# Minibinder design against Coagulation factor V-like

The target is Coagulation factor V-like from Hydra vulgaris.

Target sequence: MAIFKEKKYRCLLNIPSEVLPGITEKTQNSILTLTPPITAQYLRVLPKQWIGDYPCLKLKIIGCKYKEGCNVPLMKNLPESAYSASSSYSEKYSPSGVVEKRDGWCPYYRTNCWLQINFEEKVEITSIEMLLTYWKTALYSLQYSDDGLLWFNYSKTDKKN

Starting binder: DKALHRLLKNIYAVQDALFEEIDETKDKKDKARLKKVLSKVDQYAQLVETIIRNGIKVDAKALRQEIKDFAFKPKNKAVLAKYGVTEKDFEGYN

The predicted pose of the binder on its target:
């Protein structure tokens, strides 16, 4: 009988940014409304605590796009090249694996790991749904950028951009 | 290169074992000690990750031995053994 490590949580020391809840119930997706929302072209999701051996991510991101209005699935029709990461556990868990139809993205290195999405235009991100994966991200932080070079930490107490 | 990657995976196993024990430990003094041990193991994980990512040349056997000697000090050895992590995991990379 294989021992399943579903309830293990990792807390890396010196986590400087505000953390957000991900998968806290092992059978339930997590939906987080961002207040304030994020206006940016690039988003990084940085796992800080996880259930299992690695922090994996599978995401649905909703927001607003110019001329398409709000409640729009922001990841729809993004090319594979829109996704990048600090590392990947394997080809099966590559950065584009983060999409709903895939098995998730999982890093190879667990320290200071991130998954990046280029929405290809400036968008307003209003909600993040985290879908169930075998290994789960329980807490994460967010960074955002307009150019992929200068990054800002998201905090619920920060003003809207 | 293969030796450093195997070392990293073994350090992760030590982290996992310590985290589980910390979570189950009720005594504040014991928990605080385990957190200090885990903090040092986290530093070793970060170091090895940095070495691999940047292609830094190191004596992998010496690094592995230093980490093994720290992780398997008598008090830590008993904790790690509870979770199936032993000195053998840090030996014989072929």
């Amino acid at each position: 009988m294989a021992i399943f490590k579903e309830k293990k949580y990792r807390c890396l020391l010196n986590i400087p940014s505000e953390v957000l809840p991900g998968i806290t119930e092992k059978t339930q997706n997590s939906i987080l409304t961002l207040t304030p929302p994020i206006t940016a072209q690039y988003l990084r999701v940085l796992p800080k605590q996880w259930i299992g051996d690695y922090p994996c991510l599978k995401l649905k991101i909703i927001g607003c796009k110019y001329k398409e209005g709000c409640n729009v699935p922001l990841m729809k029709n993004l090319p594979e090249s829109a996704y990048s990461a600090s590392s990947s556990y394997s080809e099966k868990y590559s950065p584009s694996g983060v999409v709903e139809k895939r098995d998730g993205w999982c890093p190879y290195y667990r320290t200071n790991c991130w998954l990046q999405i280029n929405f290809e235009e400036k968008v307003e991100i209003t909600s993040i749904e985290m879908l169930l994966t075998y290994w789960k991200t329980a807490l994460y932080s967010l960074q955002y950028s307009d150019d992929g070079l200068l990054w800002f930490n998201y905090s619920k107490t920060d003003k809207k951009n | 290169d293969k030796a450093l990657h195997r070392l990293l995976k073994n350090i992760y196993a030590v982290q996992d074992a310590l985290f589980e024990e910390i979570d189950e430990t009720k005594d504040k003094k014991d928990k605080a000690r385990l957190k200090k041990v885990l903090s040092k193991v986290d530093q070793y994980a970060q170091l090895v990750e940095t070495i691999i990512r940047n292609g830094i040349k190191v004596d992998a056997k010496a690094l592995r031995q230093e980490i093994k000697d720290f992780a398997f000090k008598p008090k830590n050895k008993a904790v790690l053994a509870k979770y199936g992590v032993t000195e053998k995991d840090f030996e014989g990379y072929n």

All structures and outcomes here come from a structural model, so they are plausible predictions that no measurement has confirmed.

## 1. Lys9Trp, Asp16Trp and Arg53Val

Swapping in Lys9Trp, Asp16Trp and Arg53Val gives a mutant that ranks far worse than the starting design. On binder helix 1, Lys9 touches target Tyr108 and hydrogen-bonds to target Tyr54, while Asp16 forms salt bridges with target Arg10 and Arg110. Binder Arg53, on helix 2, rests on target Tyr109. The mutant has no reliable pose, and no single swap can be blamed.

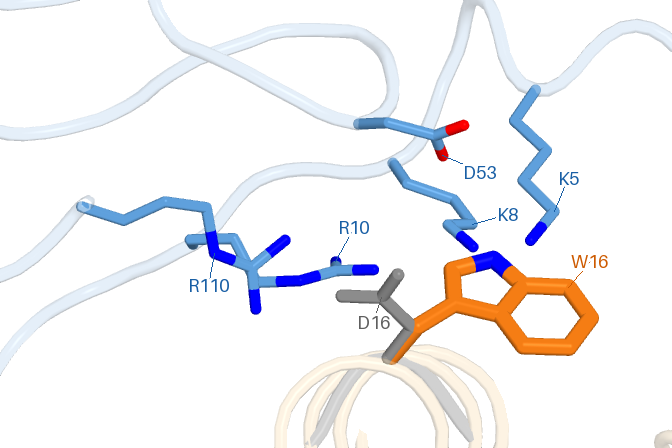
Asp16Trp overlaid on the earlier pose, with the old side chain gray, the new one orange, and target residues including Arg10, Asp53 and Arg110 blue. Dashes in these pictures mark polar contacts in a single prediction; the text counts only contacts that most of the models share.

## 2. Lys9Val

Lys9Val alone ranks worse, and the model cannot place it with confidence. Short, branched valine probably lacks lysine's reach toward target Tyr54 and Tyr108, and it is less suited to a helix.

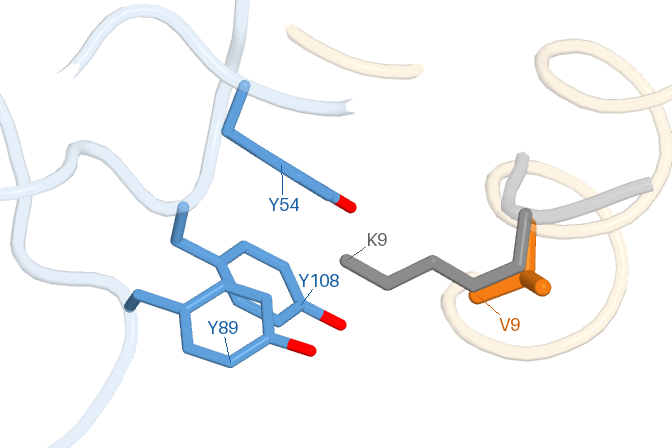
Lys9Val with target Tyr54, Tyr89 and Tyr108.

## 3. Phe19Met

With Phe19Met, predicted affinity is much lower. In the incumbent, which is still the starting design, this helix 1 ring lies against target Lys8, Tyr9 and Arg10. The mutant's pose is uncertain, perhaps because flexible methionine is a poor substitute for that flat surface.

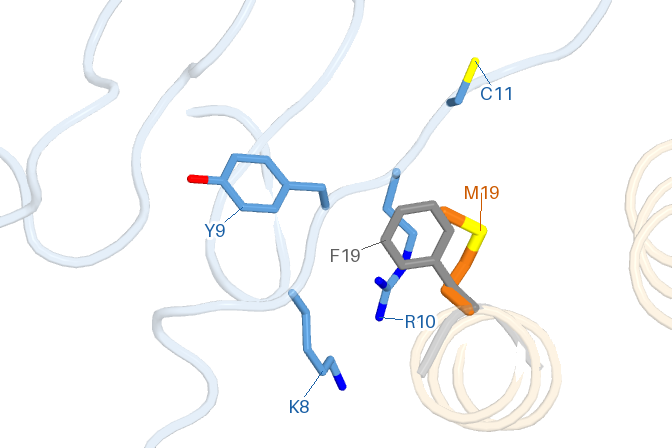
Phe19Met overlaid on the earlier pose, beside target Lys8, Tyr9 and Arg10.

## 4. Tyr12Asp

The Tyr12Asp mutant ranks far below the incumbent. Binder Tyr12, on helix 1, nestles against target Tyr54 and Arg110 and hydrogen-bonds to the latter's backbone. Aspartate might seem a good partner for arginine, but it has neither the ring nor the reach, and no dependable pose emerges.

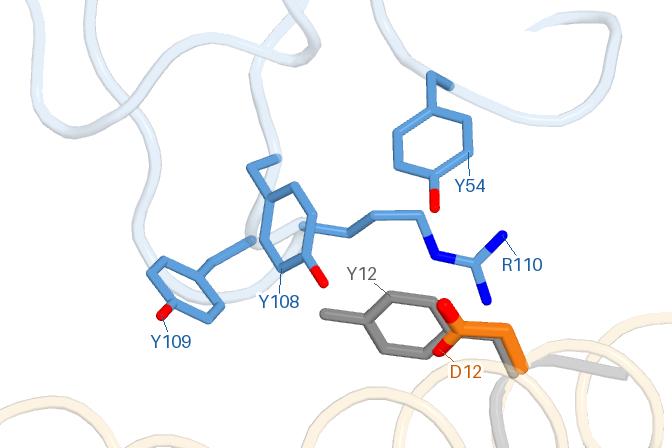
Tyr12Asp overlaid on the earlier pose, near target Tyr54 and Arg110.

## 5. Glu49Asn

Glu49Asn lowers predicted affinity sharply. From binder helix 2, Glu49 contacts target loop residues Tyr109 and Thr111 and hydrogen-bonds to the threonine. Asparagine is also polar, but it is shorter and neutral, which may explain why the binder finds no settled position.

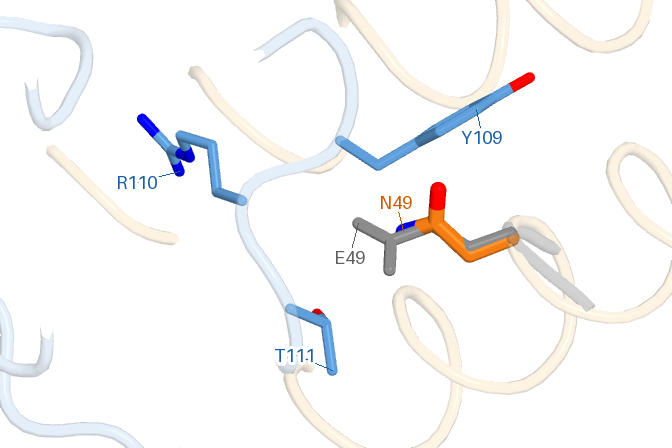
Glu49Asn overlaid on the earlier pose, with target Tyr109, Arg110 and Thr111.

## 6. Glu49Lys

Glu49Lys also ranks far worse, again without a trustworthy pose. Lysine has ample length, but it reverses the charge and cannot accept a hydrogen bond from target Thr111. Together with the asparagine result, this suggests that the site needs both reach and an acceptor.

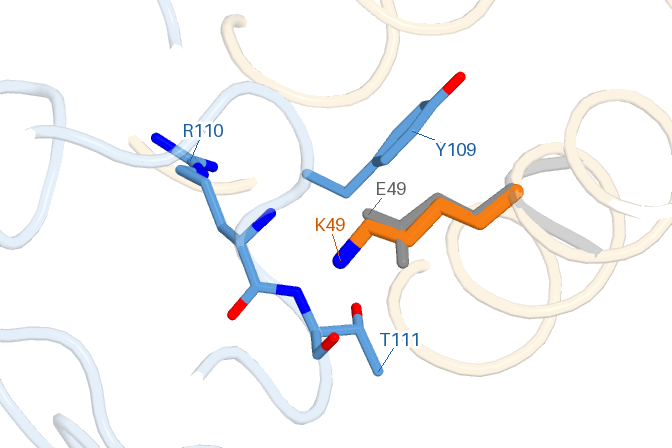
Glu49Lys overlaid on the earlier pose, facing target Tyr109, Arg110 and Thr111.

## 7. Phe19Arg

Phe19Arg ranks far better and becomes the incumbent. The pose shifts, and binder residue 19 leaves target Lys8, Tyr9 and Arg10 to lie against Trp50, on a target strand. A cation–π attraction to the tryptophan, which methionine could not offer, may account for the gain despite the nearby positive charge of target Arg110. The shift itself may also contribute.

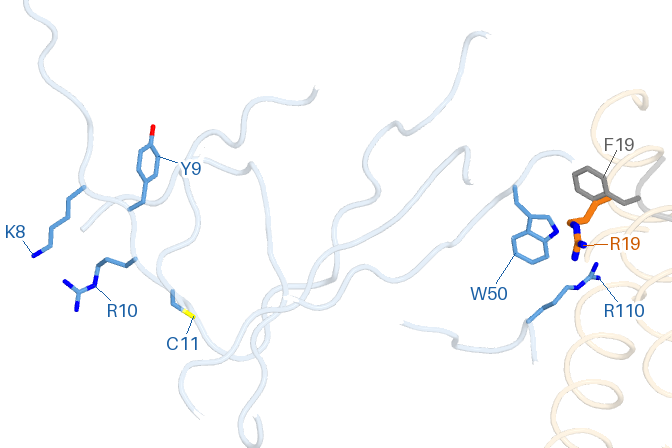
Phe19Arg with target Lys8, Tyr9, Arg10, Trp50 and Arg110.

## 8. Leu8Met, Gln46Glu and Lys73Gln

Predicted affinity is higher with Leu8Met, Gln46Glu and Lys73Gln, and all three join Arg19 in the incumbent. On binder helix 1, Leu8 touches only target Tyr109, whereas the longer Met8 also reaches target Tyr108. Binder residue 46, on helix 2, meets target Thr111 before and after the swap. Residue 73, in a binder loop, makes no lasting contact either way. The wider packing is a possible cause, but these swaps are not separated.

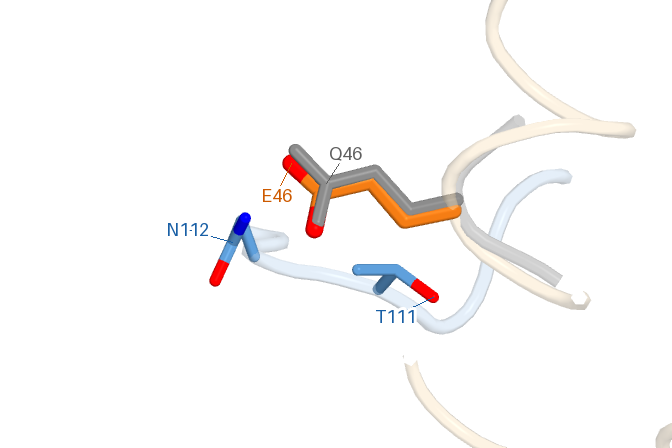
Gln46Glu beside target Thr111 and Asn112.

## 9. Tyr12Phe

Tyr12Phe ranks much worse than the new incumbent. Binder Tyr12 still lies on target Tyr54 and Arg110, and hydrogen-bonds to Arg110 through both its backbone and its side chain. Phenylalanine removes only the hydroxyl, yet the pose becomes unreliable. The hydroxyl's bond to the target backbone therefore looks important.

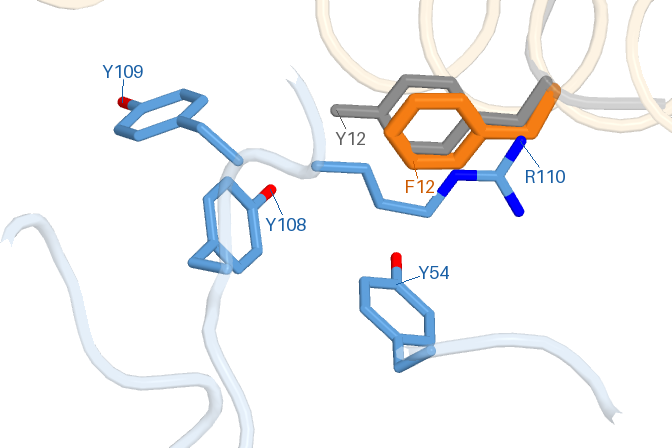
Tyr12Phe overlaid on the earlier pose, near target Tyr54 and Arg110.

## 10. Asp16Tyr, Glu46Leu and Glu49Val

Combining Asp16Tyr, Glu46Leu and Glu49Val brings a large drop in predicted affinity. In the incumbent, Asp16 pairs with target Arg110, Glu46 touches target Thr111, and Glu49 now hydrogen-bonds to the backbone of both those target residues as well. The mutant gives up these carboxylates and has no convincing pose. Earlier results make position 49 a suspect, though the other swaps may matter too.

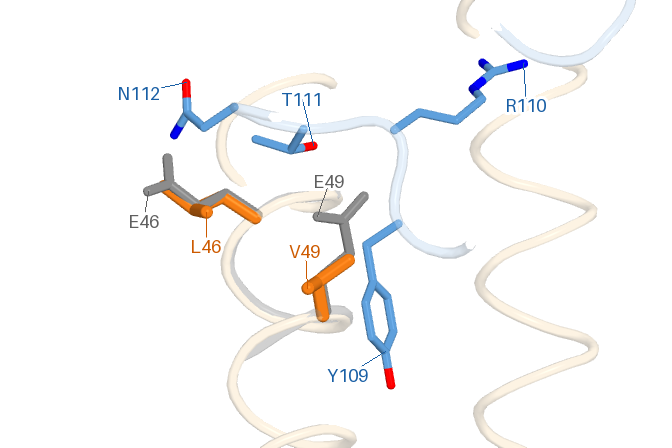
Glu49Val and Glu46Leu overlaid on the earlier pose, along target Tyr109, Arg110, Thr111 and Asn112.

## 11. Arg53Lys

The Arg53Lys mutant ranks better and takes over as the incumbent. Both side chains extend from binder helix 2 onto target Tyr109, and both offer a long aliphatic stem with a positive tip. The contacts do not explain the preference for lysine.

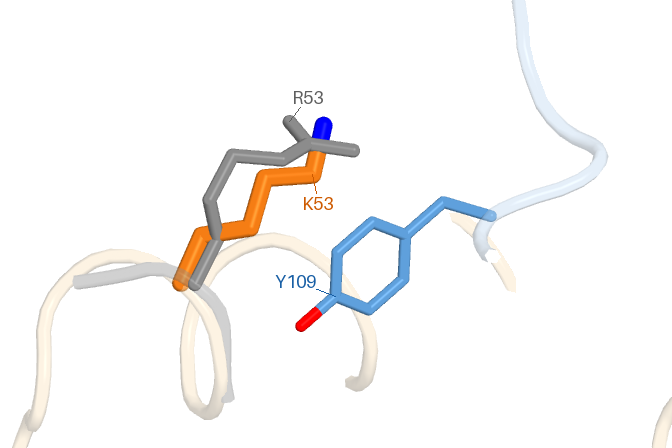
Arg53Lys against target Tyr109.

## 12. Tyr12Arg, Asp16Tyr and Lys53Leu

Together, Tyr12Arg, Asp16Tyr and Lys53Leu rank far worse, leaving the pose in doubt. The swaps remove the binder's phenol ring beside target Tyr54, its salt bridge to target Arg110 and its lysine on target Tyr109. Binder Arg12 could also repel target Arg110, but the individual effects are unknown.

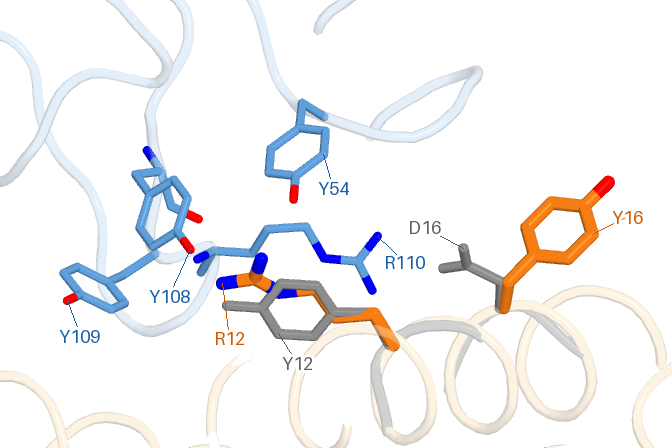
Tyr12Arg and Asp16Tyr overlaid on the earlier pose, near target Tyr54 and Arg110.

## 13. Glu49Leu

For Glu49Leu, predicted affinity is far lower, and the model offers no firm placement. Leucine could in principle pack against target Tyr109, but its side chain cannot hydrogen-bond to target Thr111 or the loop's backbone. As with asparagine and lysine, losing the carboxylate is the likely cost.

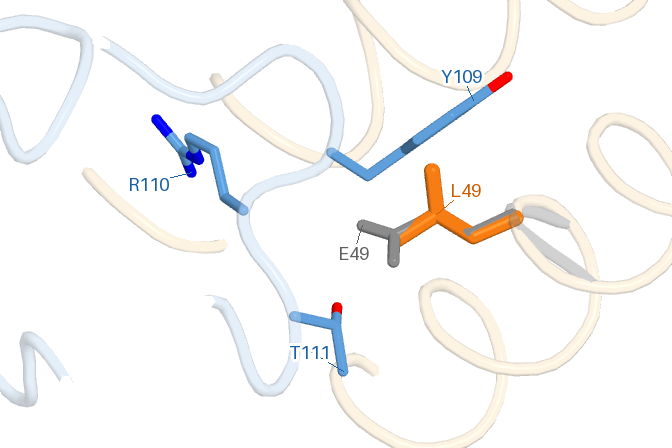
Glu49Leu overlaid on the earlier pose, with target Tyr109, Arg110 and Thr111.

## 14. His5Phe, Lys9Trp and Tyr12Asp

A mutant carrying His5Phe, Lys9Trp and Tyr12Asp ranks far behind the incumbent, with no credible pose. On binder helix 1, His5 touches and hydrogen-bonds to target Tyr108, and Lys9 now contacts only that tyrosine. Phenylalanine cannot keep the histidine's bond. However, Tyr12Asp is already very costly alone in mutant 4, so this says little about the two aromatic swaps.

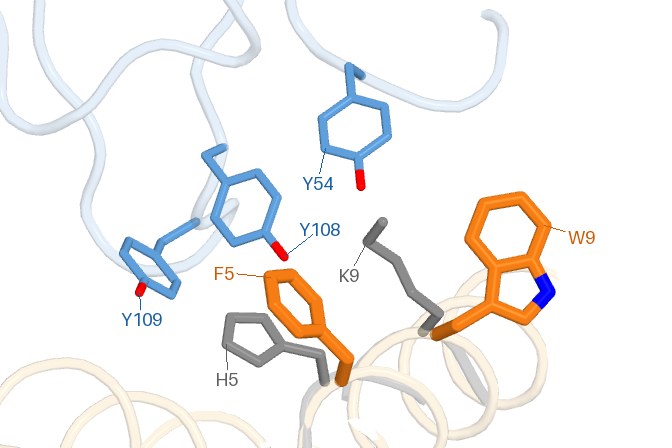
His5Phe and Lys9Trp overlaid on the earlier pose, beside target Tyr54, Tyr108 and Tyr109.

## 15. Met8His

Met8His ranks much worse. Binder His8 keeps the contact with target Tyr109 but loses target Tyr108, and binder Glu49 loses its hydrogen bond to the backbone of target Arg110. A rigid, polar ring probably fits these tyrosines less well than a pliable, nonpolar chain.

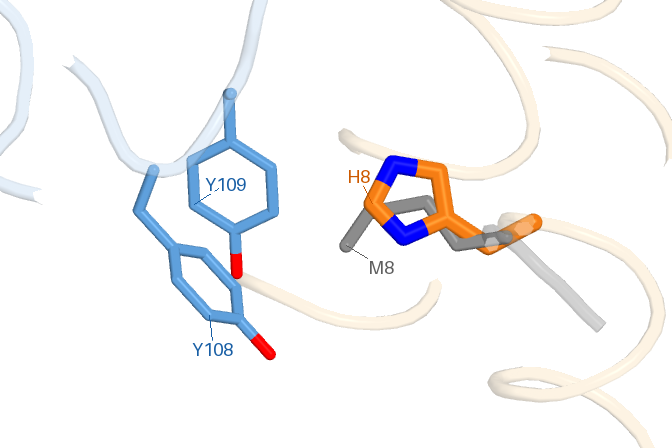
Met8His with target Tyr108 and Tyr109.

## 16. Asp16Glu

Predicted affinity falls steeply with Asp16Glu. The longer binder side chain keeps the salt bridge to target Arg110 and no longer sits near the like charge of target Asp53. Binder Lys9 even regains its hydrogen bond to target Tyr54. These changes look favorable, so the contacts leave the drop unexplained.

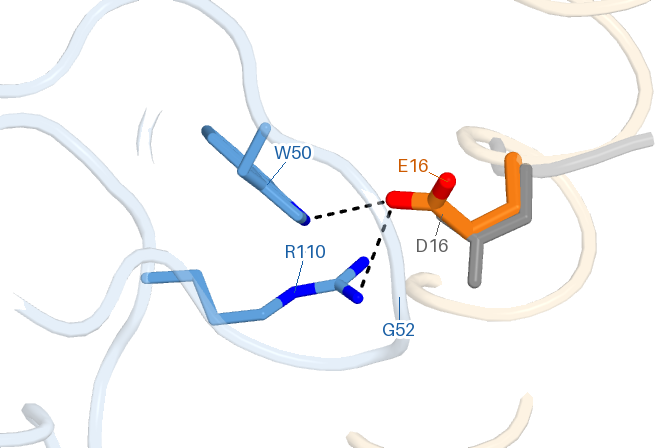
Asp16Glu with target Trp50, Gly52 and Arg110.

## What the predictions favor

The best design is mutant 11, which carries Leu8Met, Phe19Arg, Gln46Glu, Arg53Lys and Lys73Gln. It ranks far better than the start, and its interface is modelled with confidence.

Final binder: DKALHRLMKNIYAVQDALREEIDETKDKKDKARLKKVLSKVDQYAELVETIIKNGIKVDAKALRQEIKDFAFQPKNKAVLAKYGVTEKDFEGYN

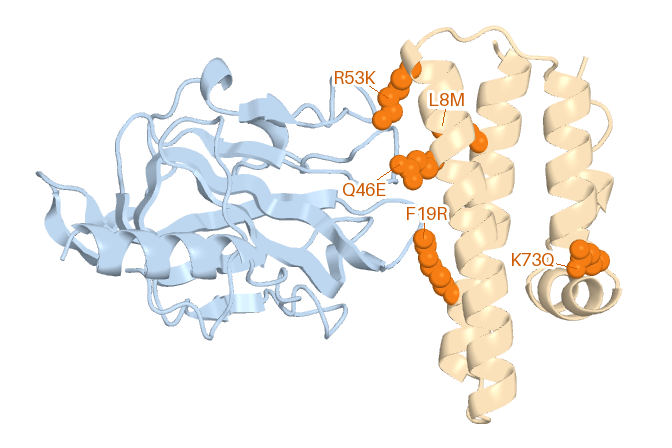
The final complex, with the target pale blue, the binder pale orange and side chains that differ from the start as orange spheres.

The predictions favor a binder whose first two helices engage the target loop from Tyr108 to Thr111. Binder position 12 needs tyrosine, apparently for its hydroxyl as well as its ring, and position 49 needs glutamate to hydrogen-bond with that loop. Target Arg110 pairs best with the short Asp16 among the residues tried, and also hydrogen-bonds to binder Gln15. Arginine at binder position 19, against target Trp50, brings the largest predicted gain.

Around target Tyr108 and Tyr109, the model prefers long, flexible binder side chains: Met8 over histidine, Lys9 over valine, and Lys53 over arginine. Binder His5, Glu46 and Ile52 complete the interface, though none is tested alone.

The predictions argue against replacing Tyr12 or Glu49, lengthening Asp16, or trading several of the binder's polar contacts for hydrophobic ones at once. Even swaps as conservative as Tyr12Phe and Asp16Glu carry a large predicted cost.